# Shaping a nanobody against YoeB

Our target is YoeB, a bacterial endoribonuclease that serves as the toxin of a toxin–antitoxin pair. The site we are looking at spans several strands, a bit of helix and the neighbouring loops, mixing hydrophobic and charged side chains.

Here is the target: MKKIAFEPEAFEQLGLWTIEDKKIFKKILELIKDIQREPFSGIGKPEALKYELQGYWSRRITDEHRLVYKVEEDLIIILSCKYHYE

And here is our starting nanobody: EVQLVESGGGLVQPGGSLRLSCAASGFTFSSNFMYWVRQAPGKGLEWVSEISSSSGYIKYPDSVKGRFTISRDNAKNTLYLQMNSLRPEDTAVYYCAKLRVTKGPVGLDYRGQGTLVTVSS

This is the structural model for those sequences.
Amino acid sequence: MKKIAFEPEAFEQLGLWTIEDKKIFKKILELIKDIQREPFSGIGKPEALKYELQGYWSRRITDEHRLVYKVEEDLIIILSCKYHYE
Amino acid sequence: EVQLVESGGGLVQPGGSLRLSCAASGFTFSSNFMYWVRQAPGKGLEWVSEISSSSGYIKYPDSVKGRFTISRDNAKNTLYLQMNSLRPEDTAVYYCAKLRVTKGPVGLDYRGQGTLVTVSS
Repeated sequence: MKKIAFEPEAFEQLGLWTIEDKKIFKKILELIKDIQREPFSGIGKPEALKYELQGYWSRRITDEHRLVYKVEEDLIIILSCKYHYE
Repeated sequence: EVQLVESGGGLVQPGGSLRLSCAASGFTFSSNFMYWVRQAPGKGLEWVSEISSSSGYIKYPDSVKGRFTISRDNAKNTLYLQMNSLRPEDTAVYYCAKLRVTKGPVGLDYRGQGTLVTVSS
């Protein structure tokens, strides 16, 4: 089973979801468990990202928010779990 | 507001070296993956390198592996690209970028002017 690493901003986002919307927090945990089971298919409409982000994947948390991750040999790196409006 | 300001480009002969810098502001630089991308004349954008927030994870495409080195100084909010053994095909405008997660497709945010690197004898 692959280990999970959060980039600091993604970890901060996860923590904020426990305050802002616990349903979103729980969904993110469900997605991460499913990614650990099978990184390239499953719930949340897994999508391989293209071109400059080749090797990156996203899954839908909600209509607005995406879980963005990169799959390595023994590690899954979580880069974002919140939509960023500029 | 996010600002990315590239510098260090110029004209260099094949086999030469250049060091690019990117000054970042308007976001928490030390908490984000950072990227270099480039655009050769008449071509699309090409990924050149990526580096994790702690520098513990770094990747290059085969086209630059062994010649280019990405690094960062989180205390100075600055990203670097050391380019050695430059070739004419490395001629491009170079941009630094961060991940952009917005409604719709996920992509890279490269909003600076870029810095031109020309490799020619």

Numbering runs sequentially along each chain, without an antibody scheme. Every structure here is a computer model, and every effect on binding is predicted from those models, not measured.

YoeB offers nonpolar surface at Leu49, Leu53, Val68, Ile77 and Leu79, along with Tyr56, Lys70 and several glutamates. Each variant is built on, and compared with, the best design so far, which we will call the working design.

## Lys59Met

We begin in CDR2 with Lys59Met, and predicted affinity decreases sharply. The lysine forms a salt bridge with target Glu72. Methionine has similar reach but no charge, so losing that pairing may contribute, although the variant cannot be placed reliably enough to tell.

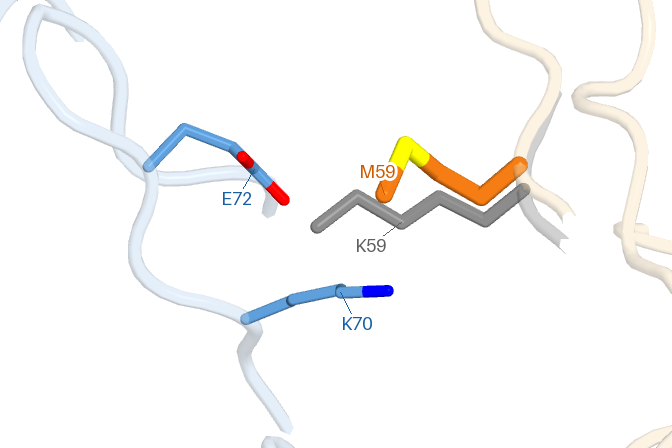
Lys59Met is shown with the old side chain in gray, the new one in orange, and target Lys70 and Glu72 in blue. In every panel, a dashed line is a polar contact in that particular model; the description keeps to bonds found in a majority of the models.

## Phe33Val

Phe33Val, in CDR1, underperforms in silico. The phenylalanine lies against target Glu7, Ile77 and Leu79, while the valine variant has no dependable binding geometry. Valine is still hydrophobic, but probably too short to cover that surface.

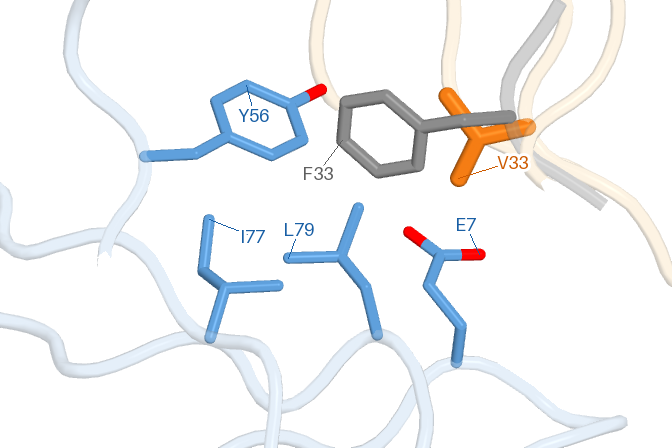
Phe33Val appears with target Glu7, Tyr56, Ile77 and Leu79.

## Gly107Lys

In CDR3, Gly107Lys is predicted to be harmful. Glycine and lysine both merely graze target Leu53, and binder Lys103 even gains a salt bridge to target Glu64. The contacts do not explain this loss.

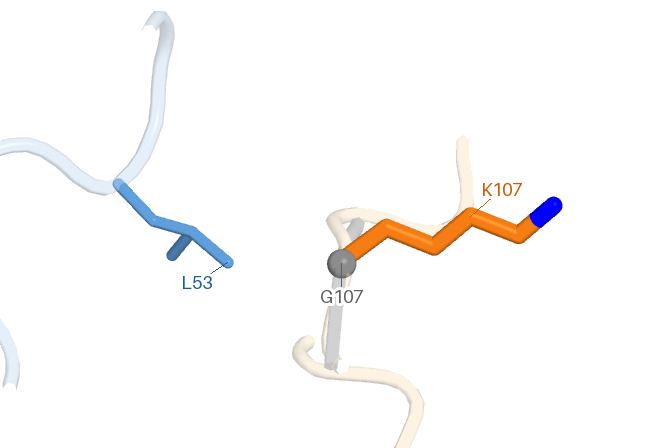
Gly107Lys is drawn beside target Leu53.

## Val101Thr

With Val101Thr, also in CDR3, predicted affinity decreases. Valine rests on target Val68 and shares a backbone hydrogen bond with target His84. Threonine keeps neither contact and only brushes the target's Glu9, Lys82 and Tyr83. The side chains are nearly the same shape, so the likely trouble is a hydroxyl where a methyl met nonpolar surface.

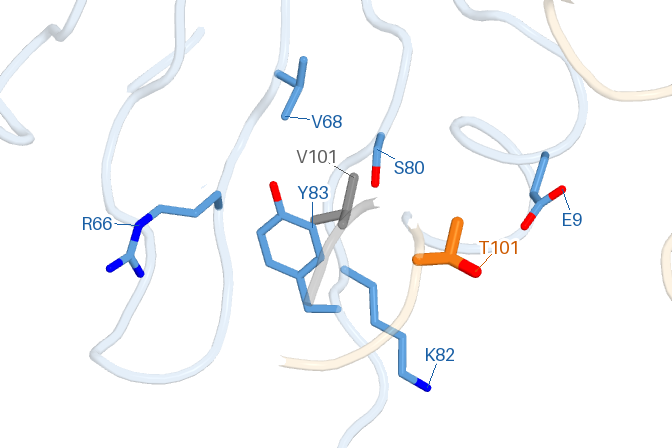
Val101Thr is shown among target residues including Glu9, Val68, Lys82 and Tyr83.

## Asn32Gly

Back in CDR1, Asn32Gly outperforms the working design in silico. Asparagine hydrogen-bonds to target Glu9, whereas glycine just skims target Glu7. Elsewhere, binder Tyr110 settles against target Glu52 and hydrogen-bonds to it. Perhaps removing the side chain lets the nanobody seat itself better, which outweighs the lost bond. We carry Gly32 forward.

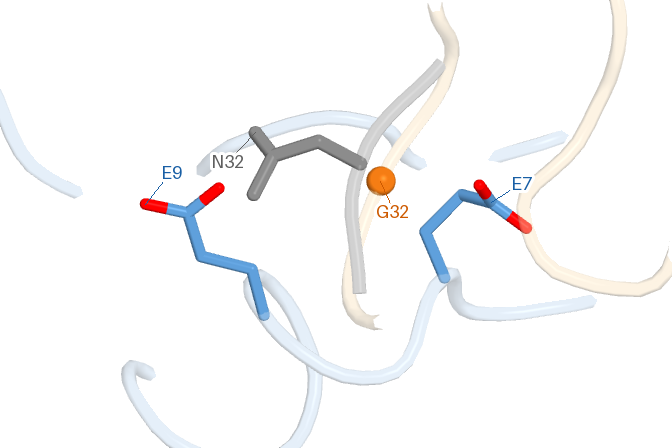
Asn32Gly appears with target Glu7 and Glu9.

## Leu99Trp/Tyr110Asn

The CDR3 pair Leu99Trp/Tyr110Asn is predicted to be severely damaging. In the working design, Leu99 contacts target Leu53 and Leu79, and Tyr110 has its hydrogen bond to target Glu52. The variant's placement is uncertain. Tryptophan might crowd the hydrophobic patch, or asparagine might fall short of the glutamate, and we cannot separate those effects.

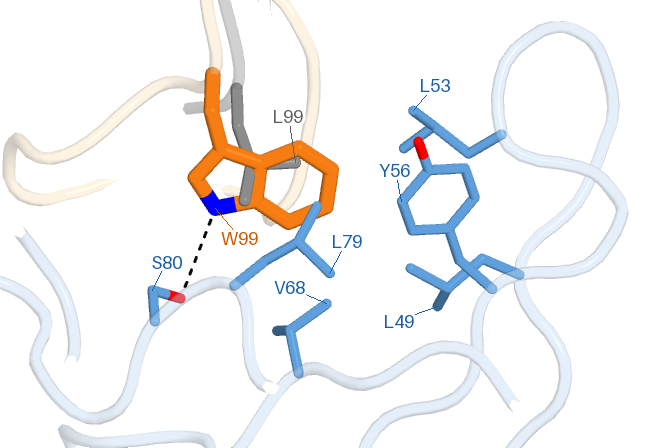
Leu99Trp is shown with target residues including Leu53, Val68 and Leu79.

## Glu50Val/Ser53Asn

Glu50Val/Ser53Asn, in CDR2, underperforms by a wide margin in silico. Binder Glu50 hydrogen-bonds to target Tyr56 and forms a salt bridge with target Lys70, while binder Ser53 hydrogen-bonds to target Glu7 and sits against Pro8. No trustworthy complex emerges for the variant. Valine cannot supply glutamate's polar bonds and asparagine needs more room than serine, so either could be responsible.

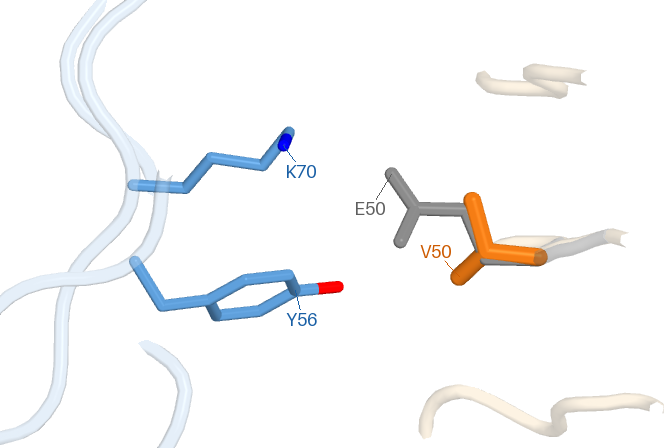
Glu50Val is shown near target Tyr56 and Lys70, with the variant laid onto the earlier design's pose.

## Ser31Gly/Thr102Ser

With Ser31Gly/Thr102Ser, predicted affinity increases. In CDR1, glycine gives up serine's packing against target Glu9 but preserves the backbone hydrogen bond, which needs no side chain. In CDR3, Ser102 nestles against target Tyr83, which threonine scarcely reached, while binder Val101 loses its contact with that ring. Smaller residues may ease the fit, though neither substitution can take the credit alone. Both join the working design.

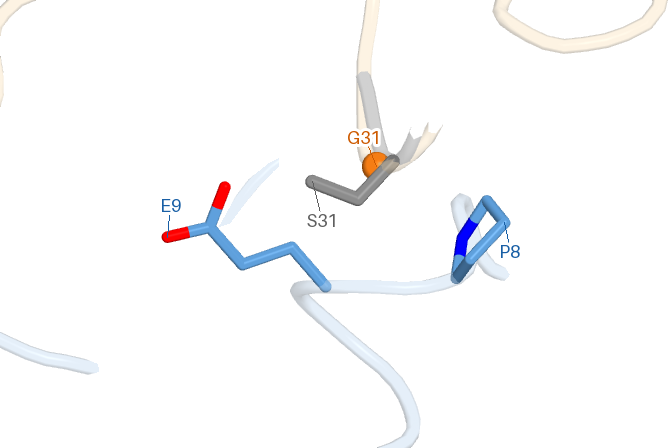
Ser31Gly is drawn beside target Pro8 and Glu9.

## Val106Ile

Val106Ile, in CDR3, is predicted to be tolerated, with essentially no change. Both side chains touch target Leu49, but isoleucine trades target Val68 for Arg66, and binder Leu99 also loses Val68. The extra carbon seems to redistribute the packing without improving it, so we keep valine.

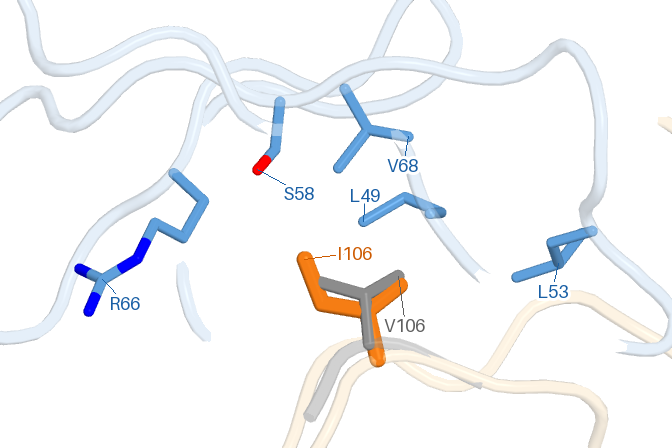
Val106Ile appears among target residues including Leu49, Arg66 and Val68.

## Tyr35Ile

Next comes Tyr35Ile in CDR1, and predicted affinity decreases steeply. Tyrosine does double duty, leaning on target Leu53 and Tyr56 while hydrogen-bonding to the latter. Isoleucine hardly reaches Tyr56 and has no hydroxyl to offer. Binder Lys59 regains its salt bridge to target Glu72, but that apparently cannot make up for the missing ring and hydrogen bond.

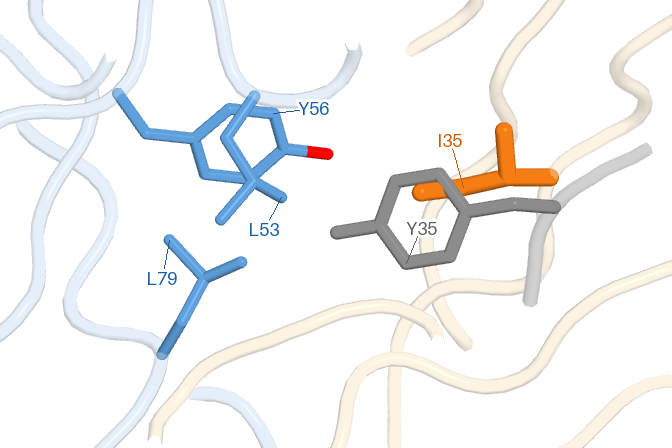
Tyr35Ile is shown with target Leu53, Tyr56 and Leu79.

## Ser53Lys

Ser53Lys is predicted to be very harmful. Serine fits against target Pro8 and hydrogen-bonds to target Glu7 through both backbone and side chain. You might expect a lysine to welcome a nearby glutamate, yet this variant finds no convincing placement. The position probably depends on short, close hydrogen bonding that a long side chain cannot reproduce.

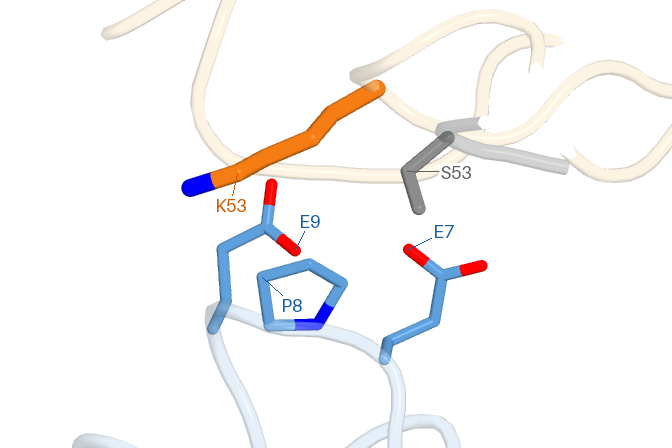
Ser53Lys appears with target Glu7, Pro8 and Glu9.

## Phe33His

Phe33His underperforms the working design in silico. Histidine retains the backbone hydrogen bond to target Glu7 and still touches Glu7 and Leu79, but it loses target Ile77. Taken with the earlier valine, this suggests that the position needs a ring both large and nonpolar enough to span the patch.

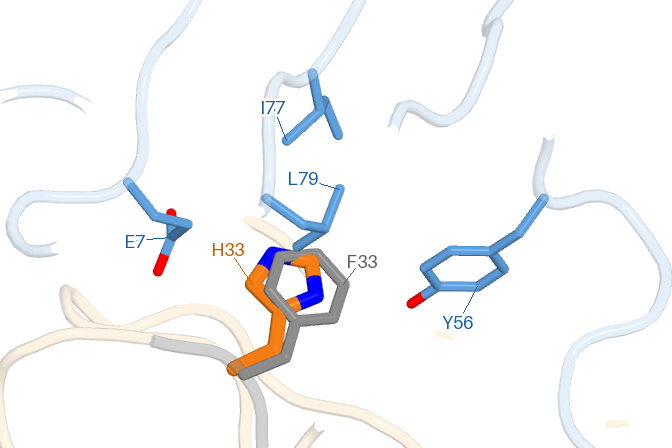
Phe33His is drawn with target Glu7, Tyr56, Ile77 and Leu79.

## Ser30Phe/Gly31Arg

For the CDR1 pair Ser30Phe/Gly31Arg, predicted affinity decreases. Position 30 makes only glancing contact with target Pro8, before and after. Arginine keeps the backbone bond to target Glu9, adds a salt bridge to it, and lies along target Pro8 and Glu12. Meanwhile, binder Leu99 loses target Val68. Gains at the edge may come at the expense of hydrophobic packing, but this pair cannot tell us which substitution is at fault.

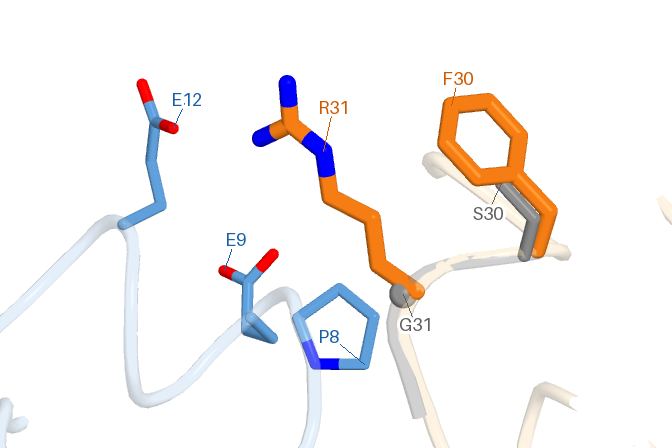
Ser30Phe/Gly31Arg is shown with target Pro8, Glu9 and Glu12.

## Gly32Asp/Val106Thr

Gly32Asp/Val106Thr is predicted to be highly damaging. Gly32 sits at the fringe of target Glu7, and Val106 contacts target Leu49 and Val68. Without a reliable model of the variant, we can only reason from chemistry. Aspartate brings negative charge toward a glutamate, threonine brings a hydroxyl to a greasy patch, and either or both could hurt.

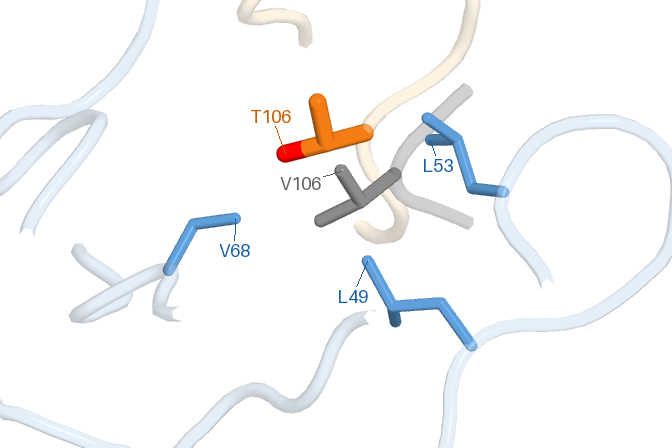
Val106Thr appears with target Leu49, Leu53 and Val68.

## Val106Tyr

Val106Tyr underperforms in silico. Like isoleucine, tyrosine keeps target Leu49, exchanges Val68 for Arg66, and costs binder Leu99 its Val68 contact. This time, though, binder Val101 also loses its backbone bond to target His84, and framework Trp47 leaves target Glu52. New polar contacts appear elsewhere, but the bulky ring seems to disturb more than they repay.

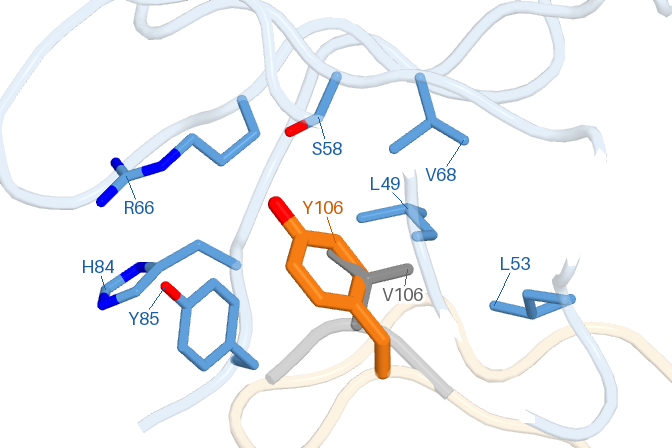
Val106Tyr is shown among target residues including Leu49, Arg66, Val68 and His84.

## Ser53Trp/Tyr110Arg

With Ser53Trp/Tyr110Arg, predicted affinity decreases greatly. In the working design, Ser53 holds its hydrogen bonds to target Glu7, while Tyr110 now only brushes target Glu52. How the variant would sit is unresolved. A tryptophan too large for serine's place would fit the other results at position 53, although the arginine may contribute too.

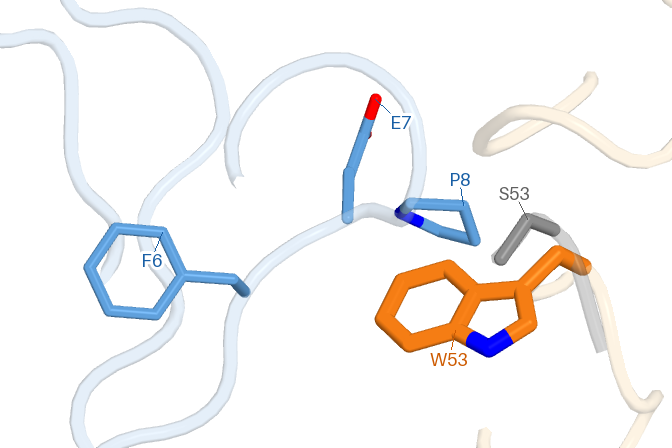
Ser53Trp is drawn beside target Phe6, Glu7 and Pro8.

## Gly31Arg

Gly31Arg on its own is predicted to be harmful. Arginine preserves glycine's backbone bond to target Glu9, adds packing against Pro8 and Glu9, and here forms a salt bridge with target Glu12. So it carries a penalty even without Phe30, and these added contacts do not account for it. One possibility is the cost of immobilizing a long, well-hydrated side chain.

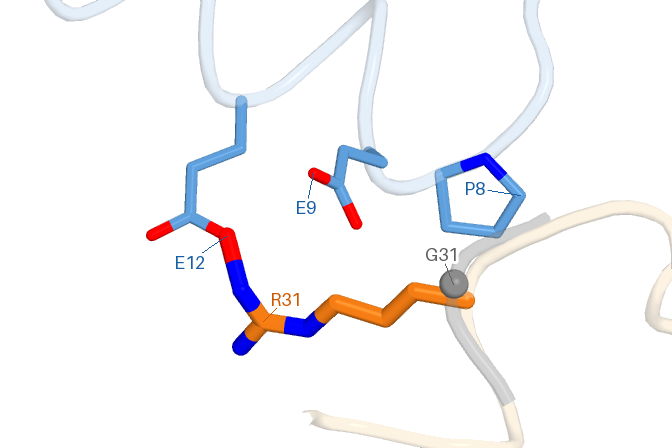
Gly31Arg appears with target Pro8, Glu9 and Glu12.

## Asp109Gly

Asp109Gly, in CDR3, is predicted to be advantageous. Neither residue makes a lasting contact with YoeB, so we look to the neighbours. Binder Lys98 gains a salt bridge to target Glu9, and binder Arg100 gains one to target Glu86. Binder Val101 replaces Ser102 against target Tyr83, while binder Leu99 lets go of target Leu53.

In the starting design, Asp109 lies near target Glu86, a like charge. Removing the acid, or loosening the loop with glycine, may free the basic residues of CDR3 to engage the target. We keep this substitution.

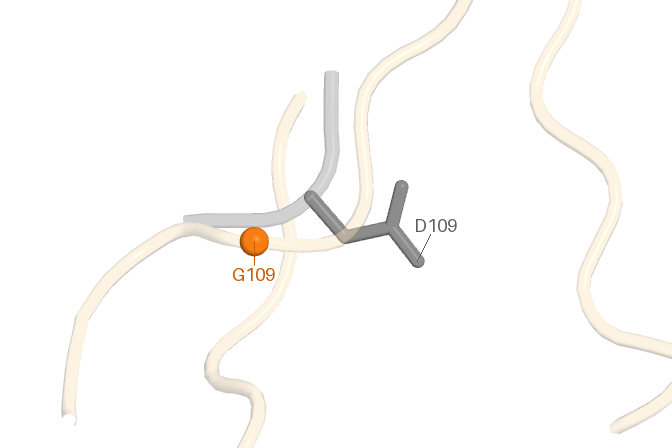
Asp109Gly is shown with no target residue close enough to be drawn.

## Ser31Gly/Asn32Gly/Thr102Ser/Asp109Gly

The best design overall carries Ser31Gly/Asn32Gly/Thr102Ser/Asp109Gly. It far outperforms the starting nanobody in silico, and its interface is predicted with confidence.

Here is its sequence: EVQLVESGGGLVQPGGSLRLSCAASGFTFSGGFMYWVRQAPGKGLEWVSEISSSSGYIKYPDSVKGRFTISRDNAKNTLYLQMNSLRPEDTAVYYCAKLRVSKGPVGLGYRGQGTLVTVSS

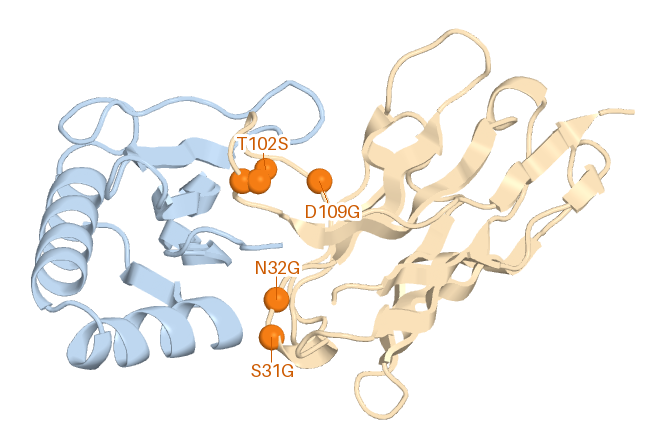
The whole final complex is shown with the target in pale blue, the binder in pale orange, and the side chains that differ from the start as orange spheres.

## What YoeB wants from a binder

The predictions favor an interface carried by large aromatics in CDR1: Phe33 across target Ile77 and Leu79, and Tyr35 against target Leu53 and Tyr56. In CDR3, they favor moderately sized nonpolar residues at 99, 101 and 106, with Val101 holding its backbone bond to target His84. Isoleucine is tolerated at 106, whereas tyrosine there and threonine at 101 are disfavored.

In CDR2, they favor a small hydrogen-bonding serine at 53, facing target Glu7. Glu50 pairs with target Tyr56 and Lys70 and looks worth keeping, although, like Leu99, it is never changed alone. Lysine is strongly preferred to methionine at 59, even though its salt bridge comes and goes.

Around those anchors, the predictions favor less side chain. Glycine helps at 32 and at 109, and Gly31 with Ser102 helps as a pair. What they advise against is shrinking the aromatics, crowding position 53, keeping an acid at 109, or putting long basic residues at 31 or 107 simply because the target is rich in glutamates.